Changes to an antibody Fv against a DUF305 domain-containing protein

The target was a DUF305 domain-containing protein from the Patescibacteria group: MMGGSYTQTRDMDGYSGMHGAMNGMTMGLEGKTGDALDKAFLDGMIIHHEGAVEMAQTLLKGTKRPELIKLGNDIITAQTGEIQMMKDWRSNWFAQ

The starting Fv, with its heavy (HC) and light (LC) chains each numbered sequentially: VH: QVQLVQSGAEVKKPGSSVKVSCKASGGDPNRLYIGWVRQAPGQGLEWVGSVFLGDGSANYARKFQGRVTITADKSSNIAYMELTSLRFEDTAVYYCARKVLYLRESSGTLGSVVMDVWGQGTTVTVSS VL: QSALTQPPSASGSPGQSVTISCTGTYNDIRFYYFLSWYQQHAGKVPKLMIFEVSKRASGVPDRFSGSKSGNTASLTVSGLQAEDEADYYCSSSPGLSTPSVFGGGTKLTVL

Modelled complex:
């Protein structure tokens, strides 16, 4: 059975790894409403995007495959903009 | 460290085609993005399109779609821009430039795409 | 025809400050986070001056500064010198694999 685009994060040892990653993404939001929910979402998503950019930077240092180089560059440029936008929203909407 | 050297000036008639070359000295073709920018006499900089040397994929400004073809020879580190059905208003200096992603090593994820190395320009004159 | 609009000209006397604006029509605020500025002397190739709105490229004097407010970026040249007489272009490049955009350019004259 082949794992599609999920080899780094979802196909490691199967069930336990995938559920752990998804629980980590959602447990910070469960039960929250209003400003607490929005703030928690921005905080978690900024961290997630920063991790994705770091992964892409690591990929770019090691890979020789032009397809992955192009993908890594596209990830960095797109998600860097989203990180800044979310940081601006976080700062503008919430005092701390 | 990367230098871009372009082919020489061209004089062309309306309705003909021109192909300009841009040779990158140094750099890994799997990491080289080459953009093409033109400048008509007395006018501003105008985006034409670009190519990634790693896979030959290209993009074009909508204005030039259908008349421009941008290609790469990966083994020789050369990008080409071919413009067809030339008109008098295509008279311009055509620059190639390297597009790069500037990254900071500080915390955060800031990154910026710039054109940091420019070729010397190729003058294309369309006259009858 | 550009989505980035610059005044066609600006001027100042030696020692003064001049600000050149660059206003976009894009609704997506992310387009404006990564604006850059290029200087072009007559007959010369363009030179990167400012990237990421406000960061100076290597070798650019600190009298060149950049900022933005909303969809308007600004290049300020303080302490004007004769060699600052050039054309100035703002630009946005949202990705390596996507088109770039230039403003129409501003001719800066030092009086």

All structures and binding effects described here were computed, and none was measured.

The first mutant had tyrosine in place of HC Arg104, isoleucine in place of HC Thr109, proline in place of HC Val113 and serine in place of LC Glu52. The threonine, in CDR-H3, had rested on target Glu50 and Val53, with a backbone hydrogen bond to Thr80. The valine had grazed target Thr77, and the other two had no lasting contact. The combination was predicted to strengthen binding greatly and became the running best. HC Tyr104 hydrogen-bonded to target Gln84, HC Ile109 lay against target Val53 and Glu54, and HC Pro113 settled onto target Thr77, while LC Ser52 only brushed the surface. CDR-H3 probably fitted the helices more closely, though no single change could be credited.

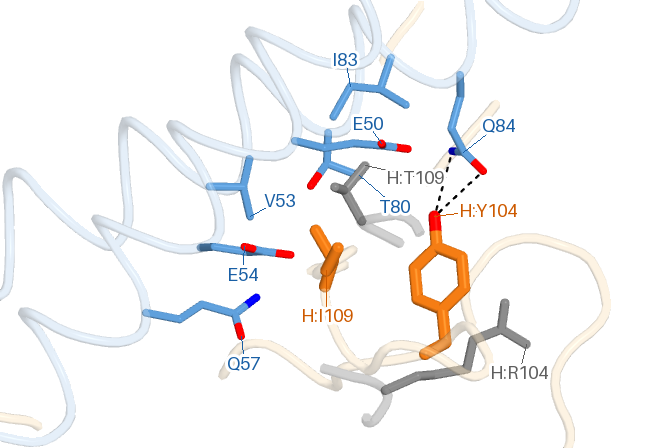
Isoleucine in place of HC Thr109 and tyrosine in place of HC Arg104 near target Val53, Gln57 and Gln84, with old side chains gray, new ones orange and target residues blue. In every panel, a dashed line is a polar contact in that particular model; some don't hold up in repeat predictions, and the text doesn't count them.

Next came lysine in place of HC Arg31, alanine in place of HC Ser57, proline in place of HC Leu103 and glutamate in place of LC Gly95. On the target, the arginine had hydrogen-bonded to the backbone of Leu60 and Thr63, the serine had bonded to Lys70, the leucine had leaned on Gln57 and the glycine had skimmed Thr77. These changes were predicted to weaken binding. The lysine no longer reached Thr63, the alanine and proline lost their predecessors' interactions, and the glutamate sat near target Asp74. Lost bonds and charge repulsion may both have contributed.

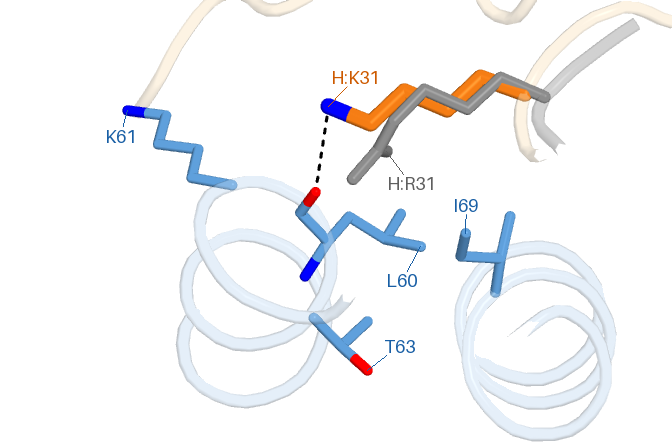
Lysine in place of HC Arg31, beside target Leu60, Thr63 and Ile69.

The third mutant put glycine in place of HC Ser106, a CDR-H3 residue with no stable partner. Predicted binding was essentially unchanged, so the serine stayed. The glycine also found no partner, and hydrogen bonds gained by HC Ser107 may have offset the loop's lost backbone bonds to target Gln57.

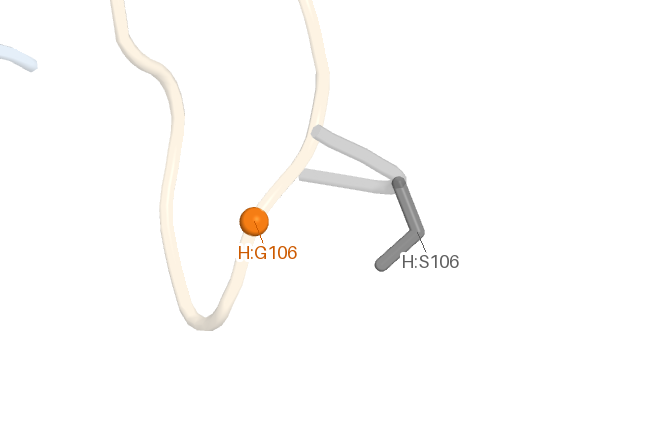
Glycine in place of HC Ser106, with the earlier binder overlaid on the new pose.

Isoleucine was then tried in place of HC Leu110, which had nestled among target Thr80, Ile83 and Gln84. Binding was predicted to weaken. The isoleucine met target Val53 instead, and neighboring hydrogen bonds disappeared. Branching closer to the backbone probably suited this site less well.

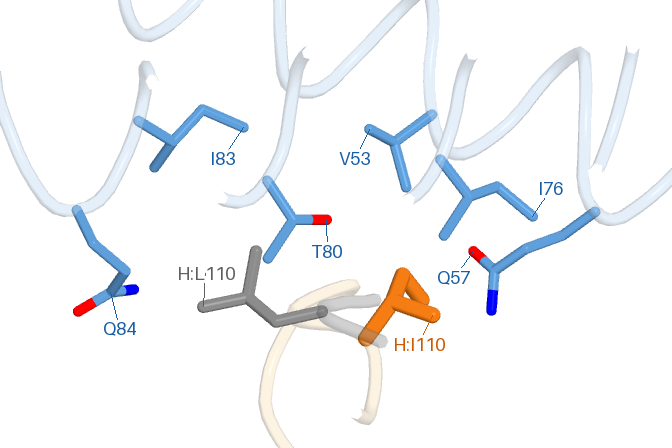
Isoleucine in place of HC Leu110, with target Val53, Thr80, Ile83 and Gln84.

The fifth mutant carried isoleucine in place of HC Asn30, a CDR-H1 residue lying against target Pro66. This was predicted to strengthen binding, and the mutant took over as the running best. The isoleucine contacted target Lys64 and Ile69, and HC Phe52 also reached Ile69, suggesting a better nonpolar cluster. Farther away, CDR-H3 traded backbone bonds to target Gln57 for bonds from HC Ser106 and Ser107 to target Lys87 and Glu50.

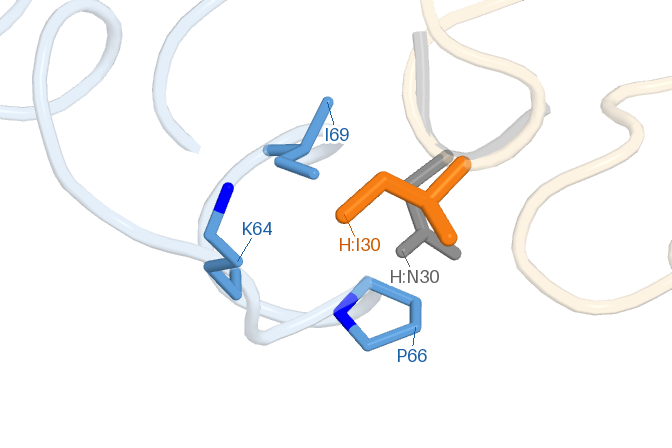
Isoleucine in place of HC Asn30, near target Lys64, Pro66 and Ile69.

Arginine followed in place of HC Leu101, the CDR-H3 residue covering target Asn73, Ile76 and Thr77. It was predicted to weaken binding sharply. The arginine kept the Ile76 contact and hydrogen-bonded to Thr77, but HC Ser106 and Ser107 lost their bonds. A long, charged side chain was probably a poor match for this snug, partly nonpolar patch.

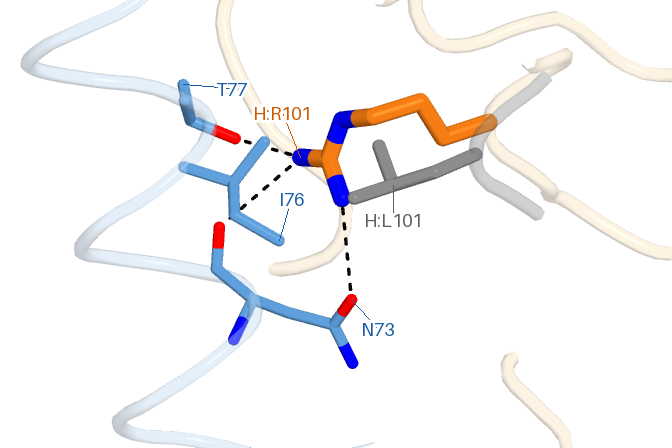
Arginine in place of HC Leu101, against target Asn73, Ile76 and Thr77.

The seventh mutant combined that same arginine with histidine in place of HC Arg31, glutamate in place of HC Leu110 and lysine in place of LC Arg30. The last, in CDR-L1, had formed a salt bridge with target Glu82 and lain along Gly81 and Met85. Again, binding was predicted to weaken greatly. The histidine made no bonds to the target backbone, and the glutamate and lysine made only glancing contacts. Since HC Arg101 alone had been very costly, the share of the others was unclear.

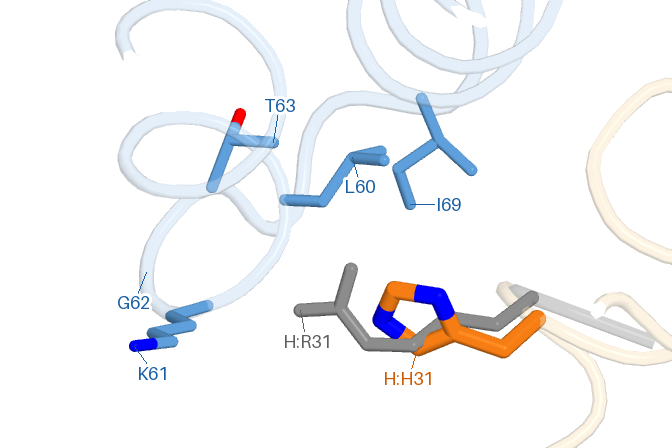
Histidine in place of HC Arg31, near target Leu60, Thr63 and Ile69.

Another mutant restored asparagine in place of HC Ile30 and arginine in place of HC Tyr104, adding isoleucine in place of HC Leu103 and lysine in place of LC Thr98. HC Ile30 had touched target Lys64 and Ile69, and the leucine target Gln57. The tyrosine by then only grazed the target, and the threonine had no regular contact. The set was predicted to weaken binding substantially. The asparagine returned to target Pro66, HC Ile103 scarcely reached target Gln57, and neither basic residue engaged. Undoing the cluster at target Ile69 plausibly explained part of the loss.

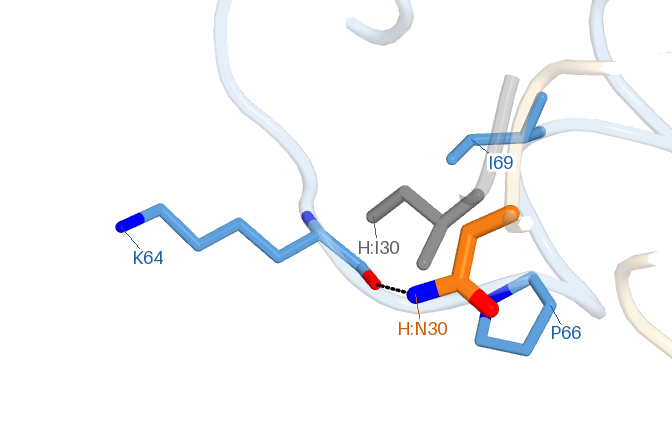
Asparagine in place of HC Ile30, with target Lys64, Pro66 and Ile69.

The ninth mutant had aspartate in place of HC Tyr33, tyrosine in place of HC Phe52, proline in place of HC Leu101 and tyrosine in place of LC Phe34. The original residues had lined the target helix from Pro66 to Gly81, with HC Tyr33 hydrogen-bonding to target Asn73. The changes were predicted to weaken binding severely. The complex could not be modelled reliably, so no contacts could explain the result.

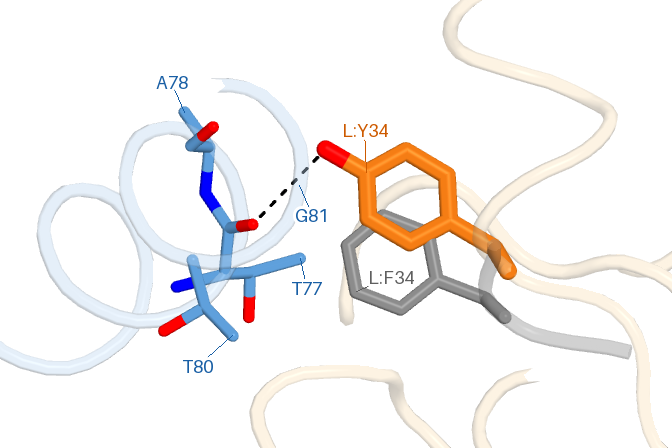
Tyrosine in place of LC Phe34, by target Thr77, Thr80 and Gly81.

Tyrosine was next tried in place of HC Pro113, which had sat on target Thr77. A large weakening of binding was predicted. Although the tyrosine hydrogen-bonded to target Thr77 and the Asn73 backbone, HC Leu101 lost contact with both, and HC Tyr33 lost its bond. The ring apparently crowded out its neighbors.

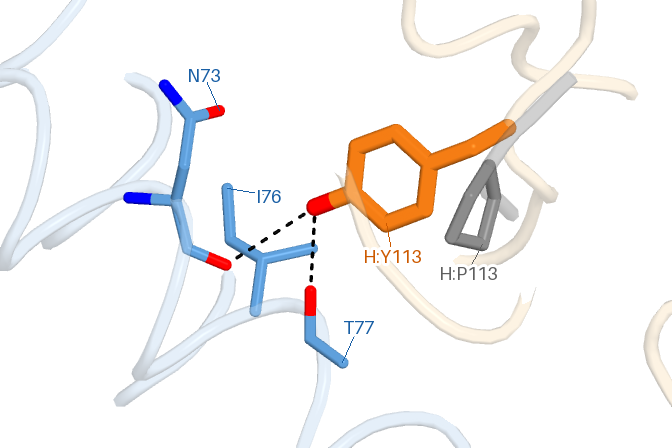
Tyrosine in place of HC Pro113, beside target Asn73, Ile76 and Thr77.

The eleventh mutant put arginine in place of HC Asp28, phenylalanine in place of HC Tyr33, valine in place of HC Phe52 and asparagine in place of HC Gly111. On the target, these had respectively brushed Lys64, bonded to Asn73, covered Pro66, Ile69 and Lys70, and made a backbone bond to Thr80. Binding was predicted to weaken greatly. No trustworthy pose emerged, leaving the missing hydroxyl and reduced packing as only possible causes.

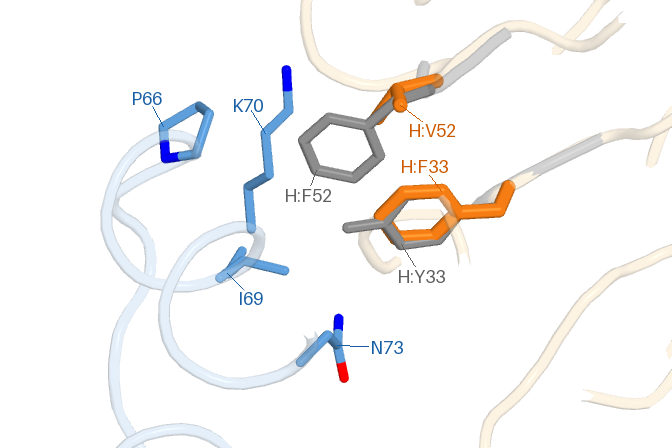
Valine in place of HC Phe52 and phenylalanine in place of HC Tyr33, overlaid on the earlier pose near target Pro66, Ile69, Lys70 and Asn73.

Then came tyrosine in place of HC Ser106, histidine in place of HC Ser107, tryptophan in place of LC Arg30 and threonine in place of LC Phe34. Both serines had bonded to target Lys87, the arginine had paired with target Glu82, and the phenylalanine had covered target Thr77, Thr80 and Gly81. This mutant was predicted to weaken binding by a wide margin. Both new HC residues still reached target Lys87, but neither new LC residue held a contact, pointing tentatively to the light chain.

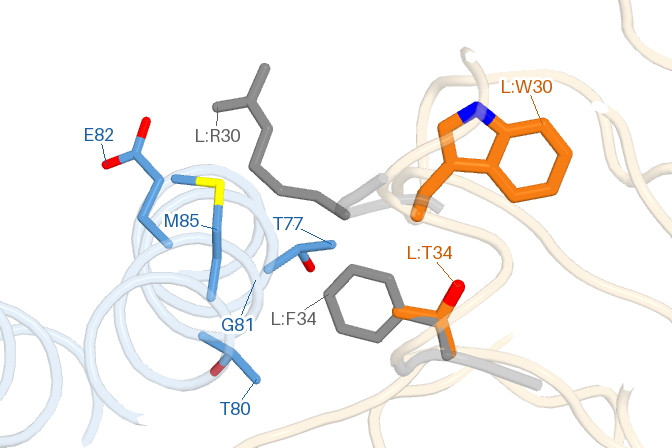
Tryptophan in place of LC Arg30 and threonine in place of LC Phe34, with target Thr77, Gly81, Glu82 and Met85.

The thirteenth mutant carried tyrosine in place of HC Arg31, glutamate in place of HC Tyr104, arginine in place of HC Gly111 and phenylalanine in place of HC Pro113. Their main target partners had been the Leu60 and Thr63 backbone for the old arginine, Thr80 for the glycine and Thr77 for the proline. Together they were predicted to weaken binding steeply. The pose was too uncertain to interpret, though bulk at HC 113 may again have interfered.

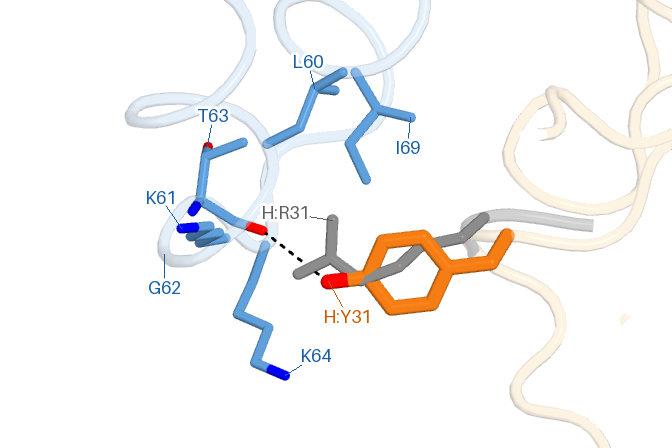
Tyrosine in place of HC Arg31, near target Leu60, Thr63, Lys64 and Ile69.

In CDR-L3, isoleucine went in place of LC Leu96, which had rested on target Asn73. The change was predicted to weaken binding greatly. The isoleucine still touched Asn73, so the local contacts offered no explanation. HC Ser106 and Ser107 lost their bonds, but the connection was unclear.

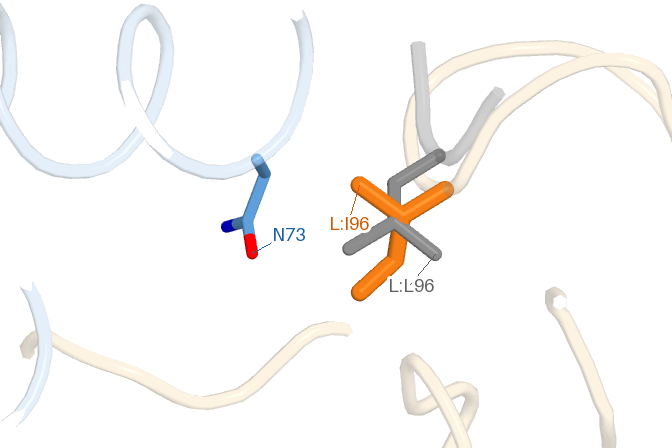
Isoleucine in place of LC Leu96, next to target Asn73.

The fifteenth mutant had phenylalanine in place of HC Leu101, over target Asn73, Ile76 and Thr77. It was predicted to weaken binding, though less than arginine had. The ring exchanged target Asn73 for Thr80, while HC Tyr33 and Leu103 lost contacts. The site seemed to select for shape as well as nonpolar character.

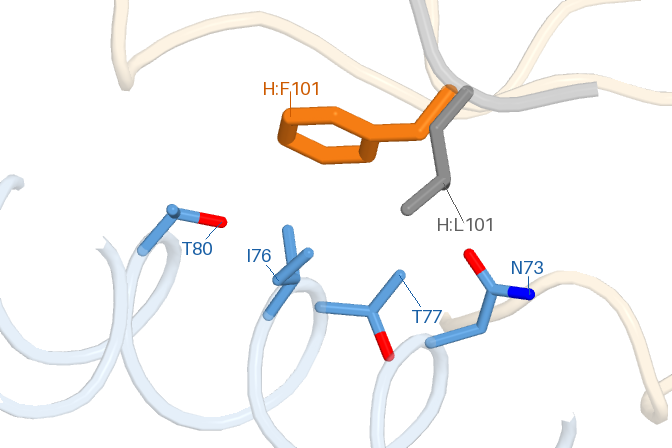
Phenylalanine in place of HC Leu101, with target Asn73, Ile76, Thr77 and Thr80.

The best design overall was the fifth mutant, predicted to bind far more strongly than the start, with a confidently modelled interface. It carried HC Ile30, Tyr104, Ile109 and Pro113, together with LC Ser52: VH: QVQLVQSGAEVKKPGSSVKVSCKASGGDPIRLYIGWVRQAPGQGLEWVGSVFLGDGSANYARKFQGRVTITADKSSNIAYMELTSLRFEDTAVYYCARKVLYLYESSGILGSPVMDVWGQGTTVTVSS VL: QSALTQPPSASGSPGQSVTISCTGTYNDIRFYYFLSWYQQHAGKVPKLMIFSVSKRASGVPDRFSGSKSGNTASLTVSGLQAEDEADYYCSSSPGLSTPSVFGGGTKLTVL

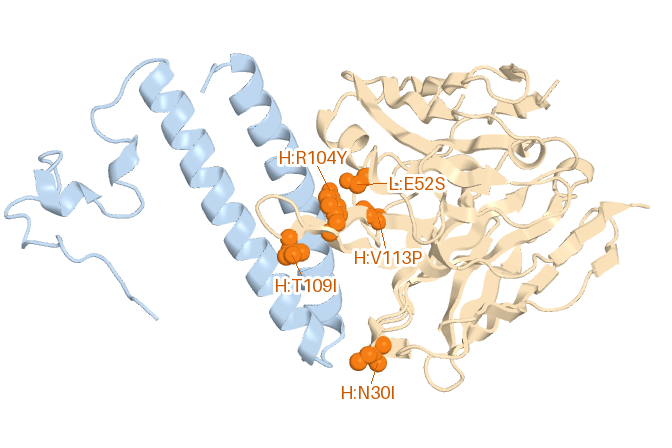
The whole final complex, with the target pale blue, the binder pale orange and side chains differing from the start as orange spheres.

Against this target, the predictions favored close-fitting nonpolar side chains along the helical face from Pro66 to Asp88. Single changes supported isoleucine at HC 30, leucine at HC 101, HC 110 and LC 96, and compact proline over tyrosine at HC 113. Less directly, grouped changes supported phenylalanine at HC 52 and LC 34, glycine at HC 111, and the polar links from HC Arg31 to the target backbone, HC Tyr33 to target Asn73 and LC Arg30 to target Glu82. The predictions argued against charge or a ring at HC 101, bulk at HC 113 and possibly an acid near target Asp74. Even isoleucine in place of leucine was disfavored at HC 110 and LC 96.